The target is a type II toxin-antitoxin system HicB family antitoxin from Betaproteobacteria.

Target sequence: MVTFMAFVRRQADGSCTVEFPDLPGCVAVAAHPEHAGALAGDELARYLAALTQFGEPIPKPSSNAQLAHDPRRGNAELVAFGIDPRLLGLAHALTYHTL

Starting nanobody, numbered sequentially along its chain: QVKLQESGGGLVQPGGSLRLSCASSVPISSLDFMGWYRQAPGKQRELVAGIMYNGRTYYADSVKGRFTISRDDAKNTVFLQMNSLTTEDTAVYYCNALQLLGGDRYDYWGQGTQVTVSS

Here is the predicted structure of the unmutated complex.
Amino acid sequence: MVTFMAFVRRQADGSCTVEFPDLPGCVAVAAHPEHAGALAGDELARYLAALTQFGEPIPKPSSNAQLAHDPRRGNAELVAFGIDPRLLGLAHALTYHTL
Amino acid sequence: QVKLQESGGGLVQPGGSLRLSCASSVPISSLDFMGWYRQAPGKQRELVAGIMYNGRTYYADSVKGRFTISRDDAKNTVFLQMNSLTTEDTAVYYCNALQLLGGDRYDYWGQGTQVTVSS
Repeated sequence: MVTFMAFVRRQADGSCTVEFPDLPGCVAVAAHPEHAGALAGDELARYLAALTQFGEPIPKPSSNAQLAHDPRRGNAELVAFGIDPRLLGLAHALTYHTL
Repeated sequence: QVKLQESGGGLVQPGGSLRLSCASSVPISSLDFMGWYRQAPGKQRELVAGIMYNGRTYYADSVKGRFTISRDDAKNTVFLQMNSLTTEDTAVYYCNALQLLGGDRYDYWGQGTQVTVSS
């Protein structure tokens, strides 16, 4: 199981956004908050699978402690999302970004 | 089952341009990733450029600034515009697509199109 933290924000209109700070452009928008988890999980899986096709290293996930003080967080809730490594192919878990 | 067909390869002089096309048998909006790989004689296949379902693009360092990947959903086609070609770009170019269905990963490949850069 590979786990990424996400910033979850609720909007006044009842919608919910989920943004993954370690994965630029990996964003899900749910019209209703009860769908946010599934939509974000799907977005995460698609993003990471596509990234492994390009051969770029999967970024090392930031810890909760690192993100708690990230200026991008604002009032967002931190939520953990896991992904099955099998969706990333057999070599994906060994290709963390090293810088 | 997704079928991919490449076209647009050929012989070109150094500094020239080519545009590769990859037609898909299904709507490309249903595919999670499409990309171009290349393989030169005696070398391993390498990813050249990719485009994700959300429009984000990726390029190998050796082609950045010279190659542009794009998609046309109405034509079910992905394109690779290759400019400022050098002999190092000579290879067979393969179209690839990735599809996630029901928790399973499927990869599809075209048969390839030859690009030859020669003076």

Every structure and change in binding described here is a computer prediction, with nothing measured at the bench.

## Variant 1: Y53V + N54F

Y53V + N54F, in the nanobody's CDR2, is predicted to diminish binding. Both replacements trade a hydrogen-bonding side chain for a hydrophobic one. Neither this variant nor the starting design can be placed reliably on the target, so contacts offer no explanation. The starting design remains the incumbent, the best design so far.

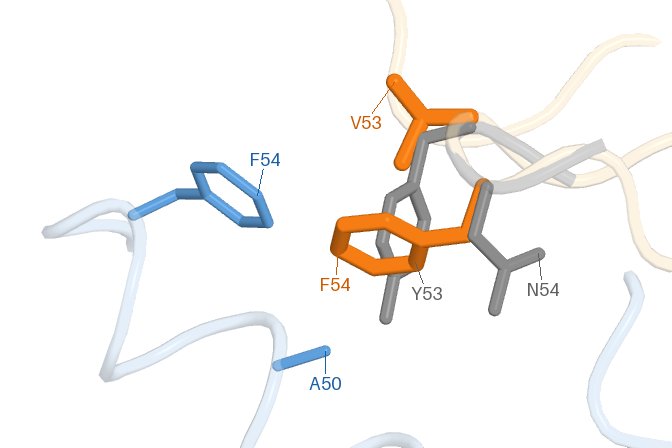
Y53V + N54F near target A50 and F54, with the old binder laid onto the new pose, old side chains in gray, new ones in orange and target residues in blue. In every panel, a dashed line is a polar contact in that particular model; only those that persist from model to model count as bonds in the text.

## Variant 2: Y59E + G103W

Y59E + G103W scores below the incumbent. It puts a negative charge in CDR2 and a bulky ring in place of a flexible CDR3 glycine. How the nanobody sits is still uncertain, leaving the cause unknown.

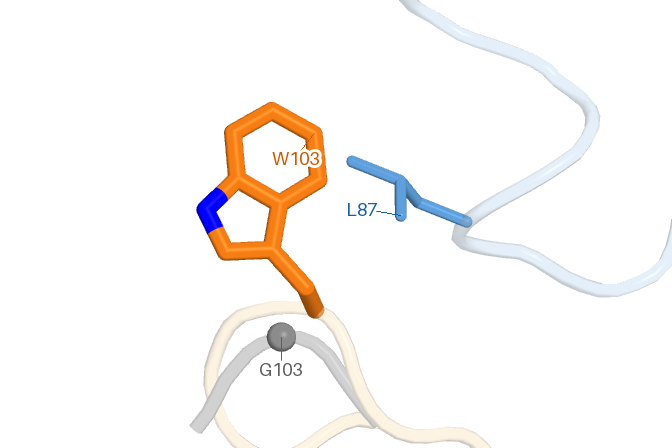
G103W shown with target L87.

## Variant 3: F33A

With F33A, in CDR1, predicted affinity is far higher, and this variant becomes the incumbent. The nanobody now takes up a well-defined position, with A33 resting against A50 and F54 on a target helix.

Alanine's methyl group probably lets this hydrophobic patch come closer than phenylalanine's ring does. The gain belongs to this one replacement, though there is no dependable earlier pose to confirm a clash.

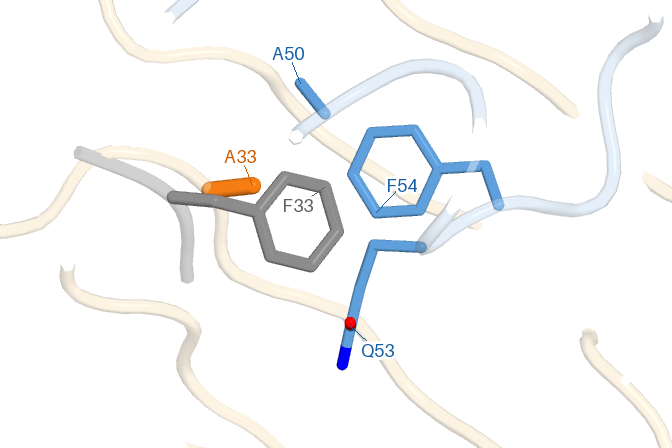
F33A beside target A50, Q53 and F54.

## Variant 4: N96F + D104Q

Adding N96F + D104Q in CDR3 is predicted to boost binding, and both replacements are carried forward. Binder N96 hydrogen-bonds to target Q53, whereas F96 lies against it. Binder D104 has no lasting partner, and Q104 only grazes target L87.

The surroundings shift too. Binder Y37 and R56 gain hydrogen bonds to target Q53 and Y47 respectively, and binder D32 meets target R46. In exchange, R56 leaves target P24, and binder L100 and R105 let go of target A49. The ring may supply packing while Y37 takes over the hydrogen bonding, but a contribution from D104Q cannot be excluded.

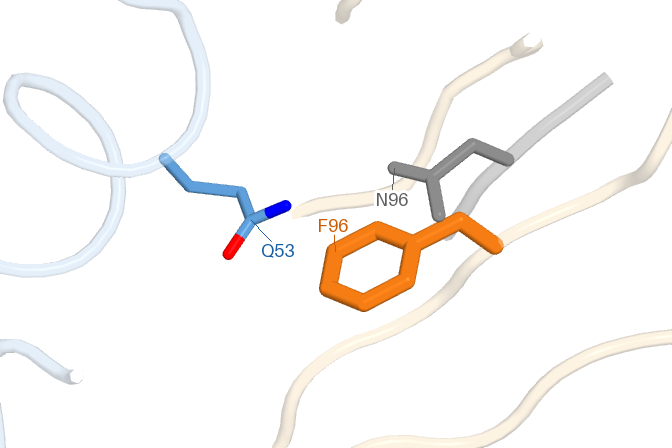
N96F next to target Q53.

## Variant 5: Y53V + F96N

Y53V + F96N gives a much poorer predicted binder. In the incumbent, Y53 hydrogen-bonds to target E43 and lies along both E43 and R46. Valine, short and without a hydroxyl, keeps only a faint contact with R46.

Binder N96 recovers its hydrogen bond to target Q53, but the bonds from binder Y37 and R56 disappear, and new ones from CDR3 evidently do not compensate. Losing either aromatic ring could account for the drop.

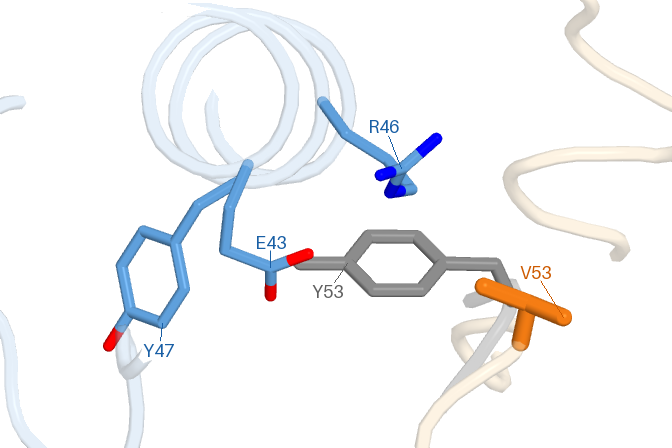
Y53V with target E43, R46 and Y47.

## Variant 6: G50V + Y58M

Predicted affinity is far lower with G50V + Y58M in CDR2. The incumbent's G50 just brushes target F54, while its Y58 leans on target F54 and E56. The variant has no trustworthy placement. Valine may crowd the space that glycine leaves for the target's ring, or flexible methionine may support it poorly.

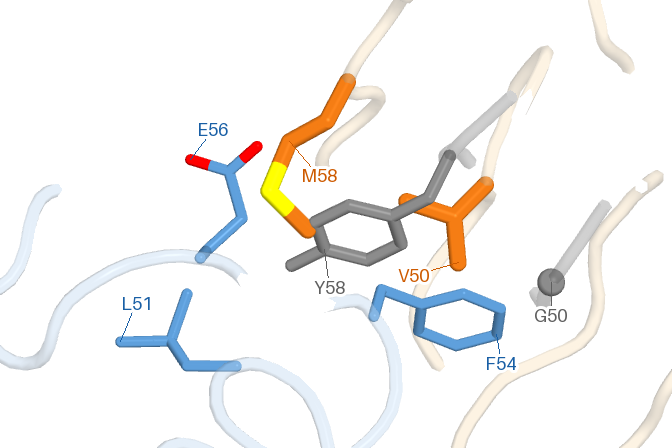
G50V + Y58M around target L51, F54 and E56.

## Variant 7: L100F + R105D

The CDR3 pair L100F + R105D scores far below the incumbent, and the pose becomes unreliable. Before the change, binder L100 sits against target A45 and R46. Binder R105 hydrogen-bonds to target Q53 and the backbone of L87 and L88, and also rests on L87.

Aspartate has neither arginine's reach nor its hydrogen-bond donors, a plausible cause of the loss. The larger ring at position 100 may add to it.

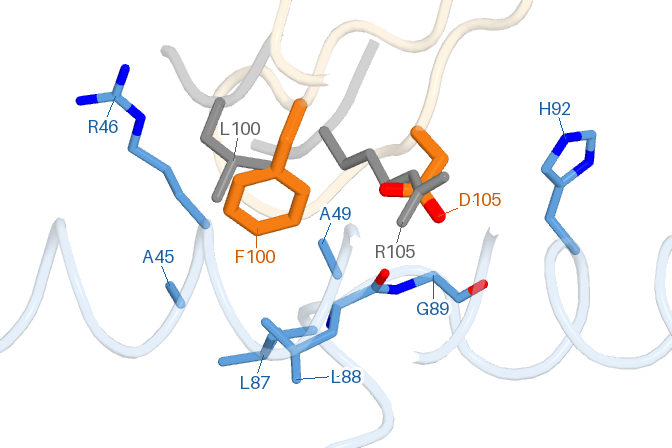
L100F + R105D among target residues including A45, R46, L87 and L88.

## Variant 8: L100G + R105E

L100G + R105E is predicted to diminish binding sharply, again leaving no dependable pose. Glycine removes the side chain that covers target A45 and R46. Glutamate is longer than aspartate but still cannot donate arginine's hydrogen bonds to the target backbone. With both positions changed, their costs cannot be separated.

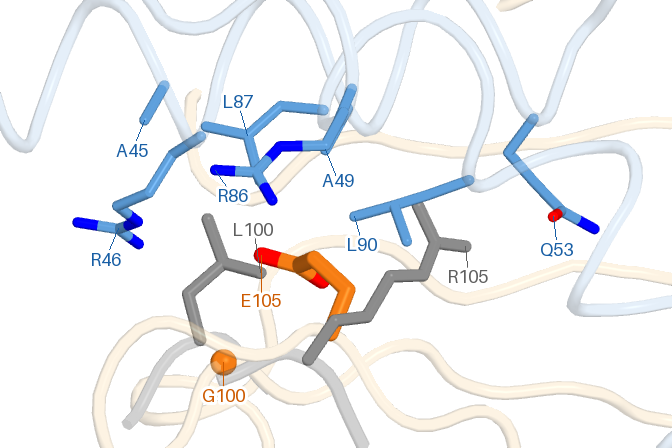
L100G + R105E with target residues including A45, R46, Q53 and L87.

## Variant 9: A33F + F96N

A33F + F96N, which restores the starting residues at both positions, makes a far poorer predicted binder. Binder F33 contacts target Q53 and F54, where A33 meets A50 and F54. At position 96, packing on target Q53 gives way to a hydrogen bond.

Despite some new packing elsewhere, binder Y58 loses target E56 and binder R105 no longer rests on target L87. A ring at position 33 can thus be accommodated, but apparently in a less favorable fit, and F96N may share responsibility.

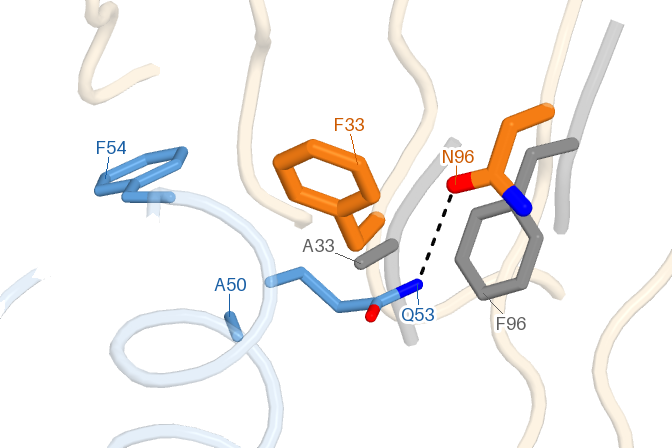
A33F + F96N beside target A50, Q53 and F54.

## Variant 10: L100K

On its own, L100K lowers predicted affinity greatly. Leucine's packing against target A45 and R46 is replaced by glancing contacts with target A49 and L87. Binder R105 also loses its hold on L87, and binder R56 its hydrogen bond to target Y47.

A positive charge is probably unwelcome beside the target's alanines and arginine, and the disturbance seems to spread across the interface.

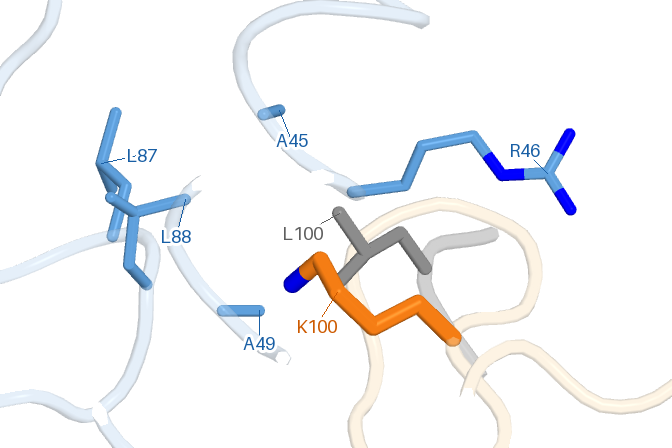
L100K with target A45, R46, A49, L87 and L88.

## Variant 11: L100I

L100I scores about level with the incumbent, so leucine stays. Isoleucine keeps the contacts with target A45 and R46 and adds A49, to no clear benefit. Set beside lysine, this suggests that aliphatic character matters more here than the exact branching.

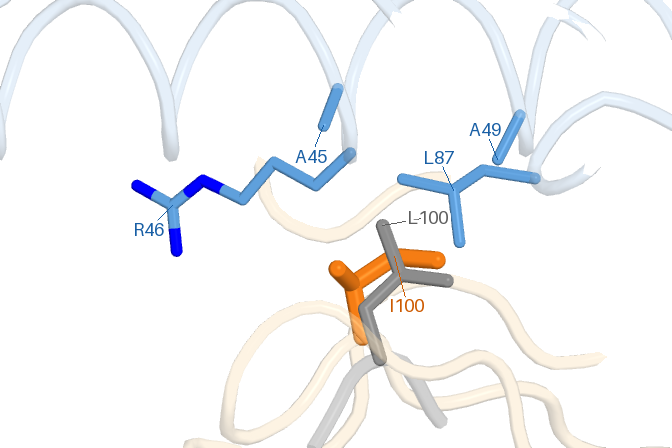
L100I with target A45, R46, A49 and L87.

## Variant 12: Y58I + F96Y

Y58I + F96Y yields a better predicted binder and becomes the incumbent. Binder I58 covers target F54 and E56 as tyrosine does, so that contact needs no ring. Binder Y96 keeps the packing on target Q53, adds a hydrogen bond to it and reaches target F54.

Nearby, binder M52 gains contact with target F54, binder L98 meets target A50, and binder R56 forms a salt bridge with target E56. Tyrosine at 96 appears to combine phenylalanine's packing with asparagine's polarity, although either replacement could drive the gain.

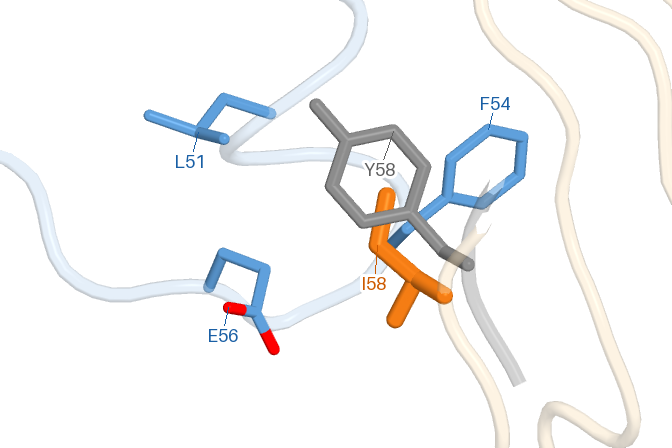
Y58I near target L51, F54 and E56.

## Variant 13: Y96N + Q99R

Predicted affinity falls steeply with Y96N + Q99R. Binder N96 still hydrogen-bonds to target Q53 but lacks the ring's packing on Q53 and F54. Binder Y37 loses its bond to Q53 and binder R56 its salt bridge, while R105 picks up target A49 and T52.

Neither residue at CDR3 position 99 makes a stable contact, so Y96N is the likelier cause, though the added charge could act indirectly.

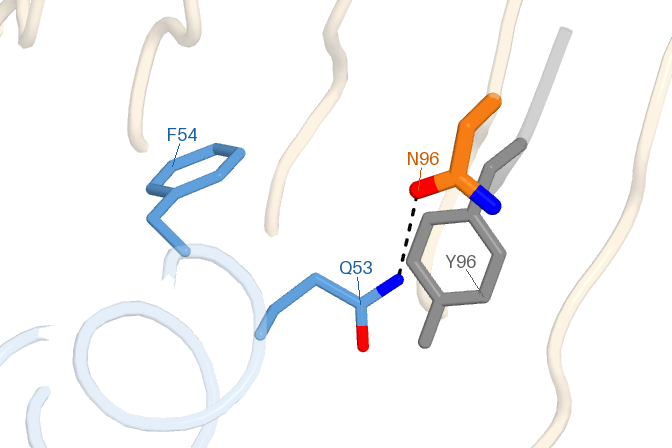
Y96N beside target Q53 and F54.

## Variant 14: G50F + R105I

G50F + R105I scores far below the incumbent and cannot be placed with confidence. Phenylalanine adds bulk where binder G50 skims target F54. Isoleucine is hydrophobic enough to suit target L87, but its side chain cannot reproduce the hydrogen bonds of binder R105. Crowding, lost bonds or both may be responsible.

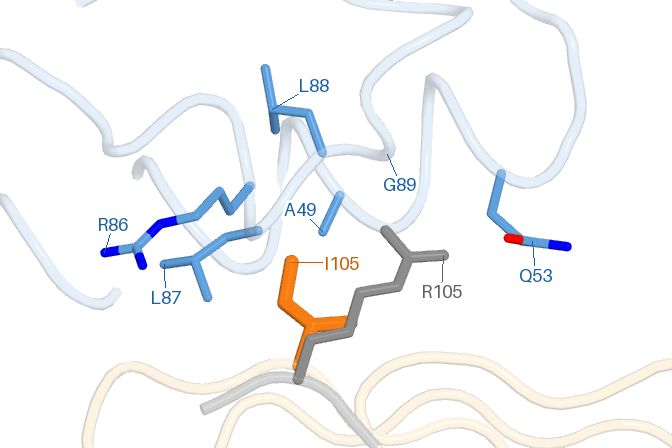
R105I, with the variant laid onto the earlier design's pose, near target residues including Q53, L87 and L88.

## Variant 15: D107Y

D107Y, in CDR3, is predicted to diminish binding greatly. Aspartate makes only slight contact with target Q53, and tyrosine merely skirts Q53 and G89, so the direct contacts explain little.

The losses appear elsewhere: binder L98, L100 and R105 stop packing against target A50, A49 and L87 respectively. The added bulk or missing charge may alter how the loop sits.

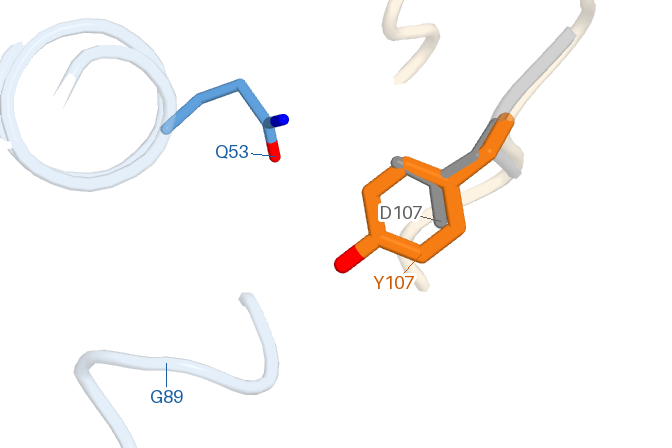
D107Y near target Q53 and G89, with the old binder laid onto the new pose.

## Variant 16: I51S

I51S, in CDR2, leaves predicted affinity essentially unchanged, and the incumbent stands. Both residues make only marginal contact with target F54, which may be why a small polar side chain is tolerated. A new contact between binder M52 and target L51 brings no evident advantage.

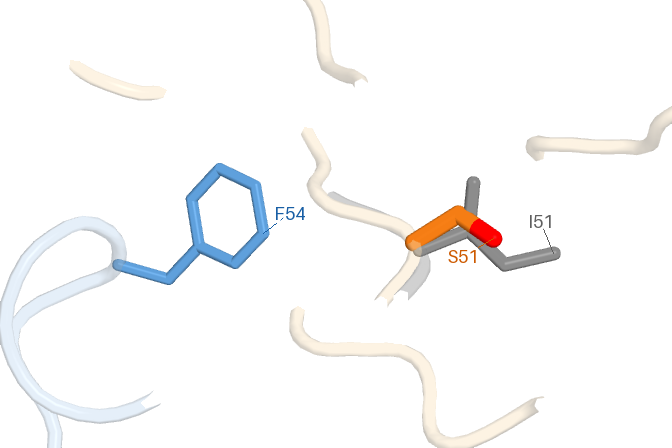
I51S shown with target F54.

## The final design

The best design is variant 12, which differs from the start by F33A + Y58I + N96Y + D104Q. It is a far better predicted binder than the starting nanobody, with a confidently modelled interface.

Final sequence: QVKLQESGGGLVQPGGSLRLSCASSVPISSLDAMGWYRQAPGKQRELVAGIMYNGRTIYADSVKGRFTISRDDAKNTVFLQMNSLTTEDTAVYYCYALQLLGGQRYDYWGQGTQVTVSS

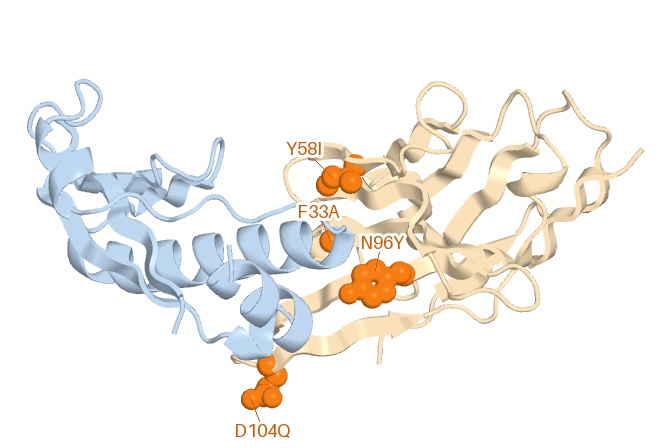
The whole final complex, with the target in pale blue, the binder in pale orange and the side chains that differ from the start as orange spheres.

## What this target wants

The predictions favor a close fit around target A50, Q53 and F54. The clearest gain comes from a small residue, alanine, at binder position 33. A ring at 96 also appears preferred, with tyrosine offering both packing and a hydrogen bond, though this position is never changed alone. Binder L47, M52 and I58 give target F54 hydrophobic surroundings, and framework Y37 bonds to target Q53.

Further along the helix, the models favor leucine or isoleucine at binder position 100 against target A45 and R46, with binder L98 covering target A49 and A50. Polar contacts complete the modelled interface: binder Y53 to target E43, binder R56 to target Y47 and E56, and binder R105 to target Q53 and the backbone of L87 and L88. These contacts seem to call for long side chains that donate hydrogen bonds.

The predictions argue most directly against phenylalanine at binder position 33, lysine at 100 and tyrosine at 107. On the weaker evidence of paired replacements, they also disfavor enlarging G50, shortening Y53 to valine, returning to asparagine at 96, and exchanging R105 for an acidic or aliphatic residue.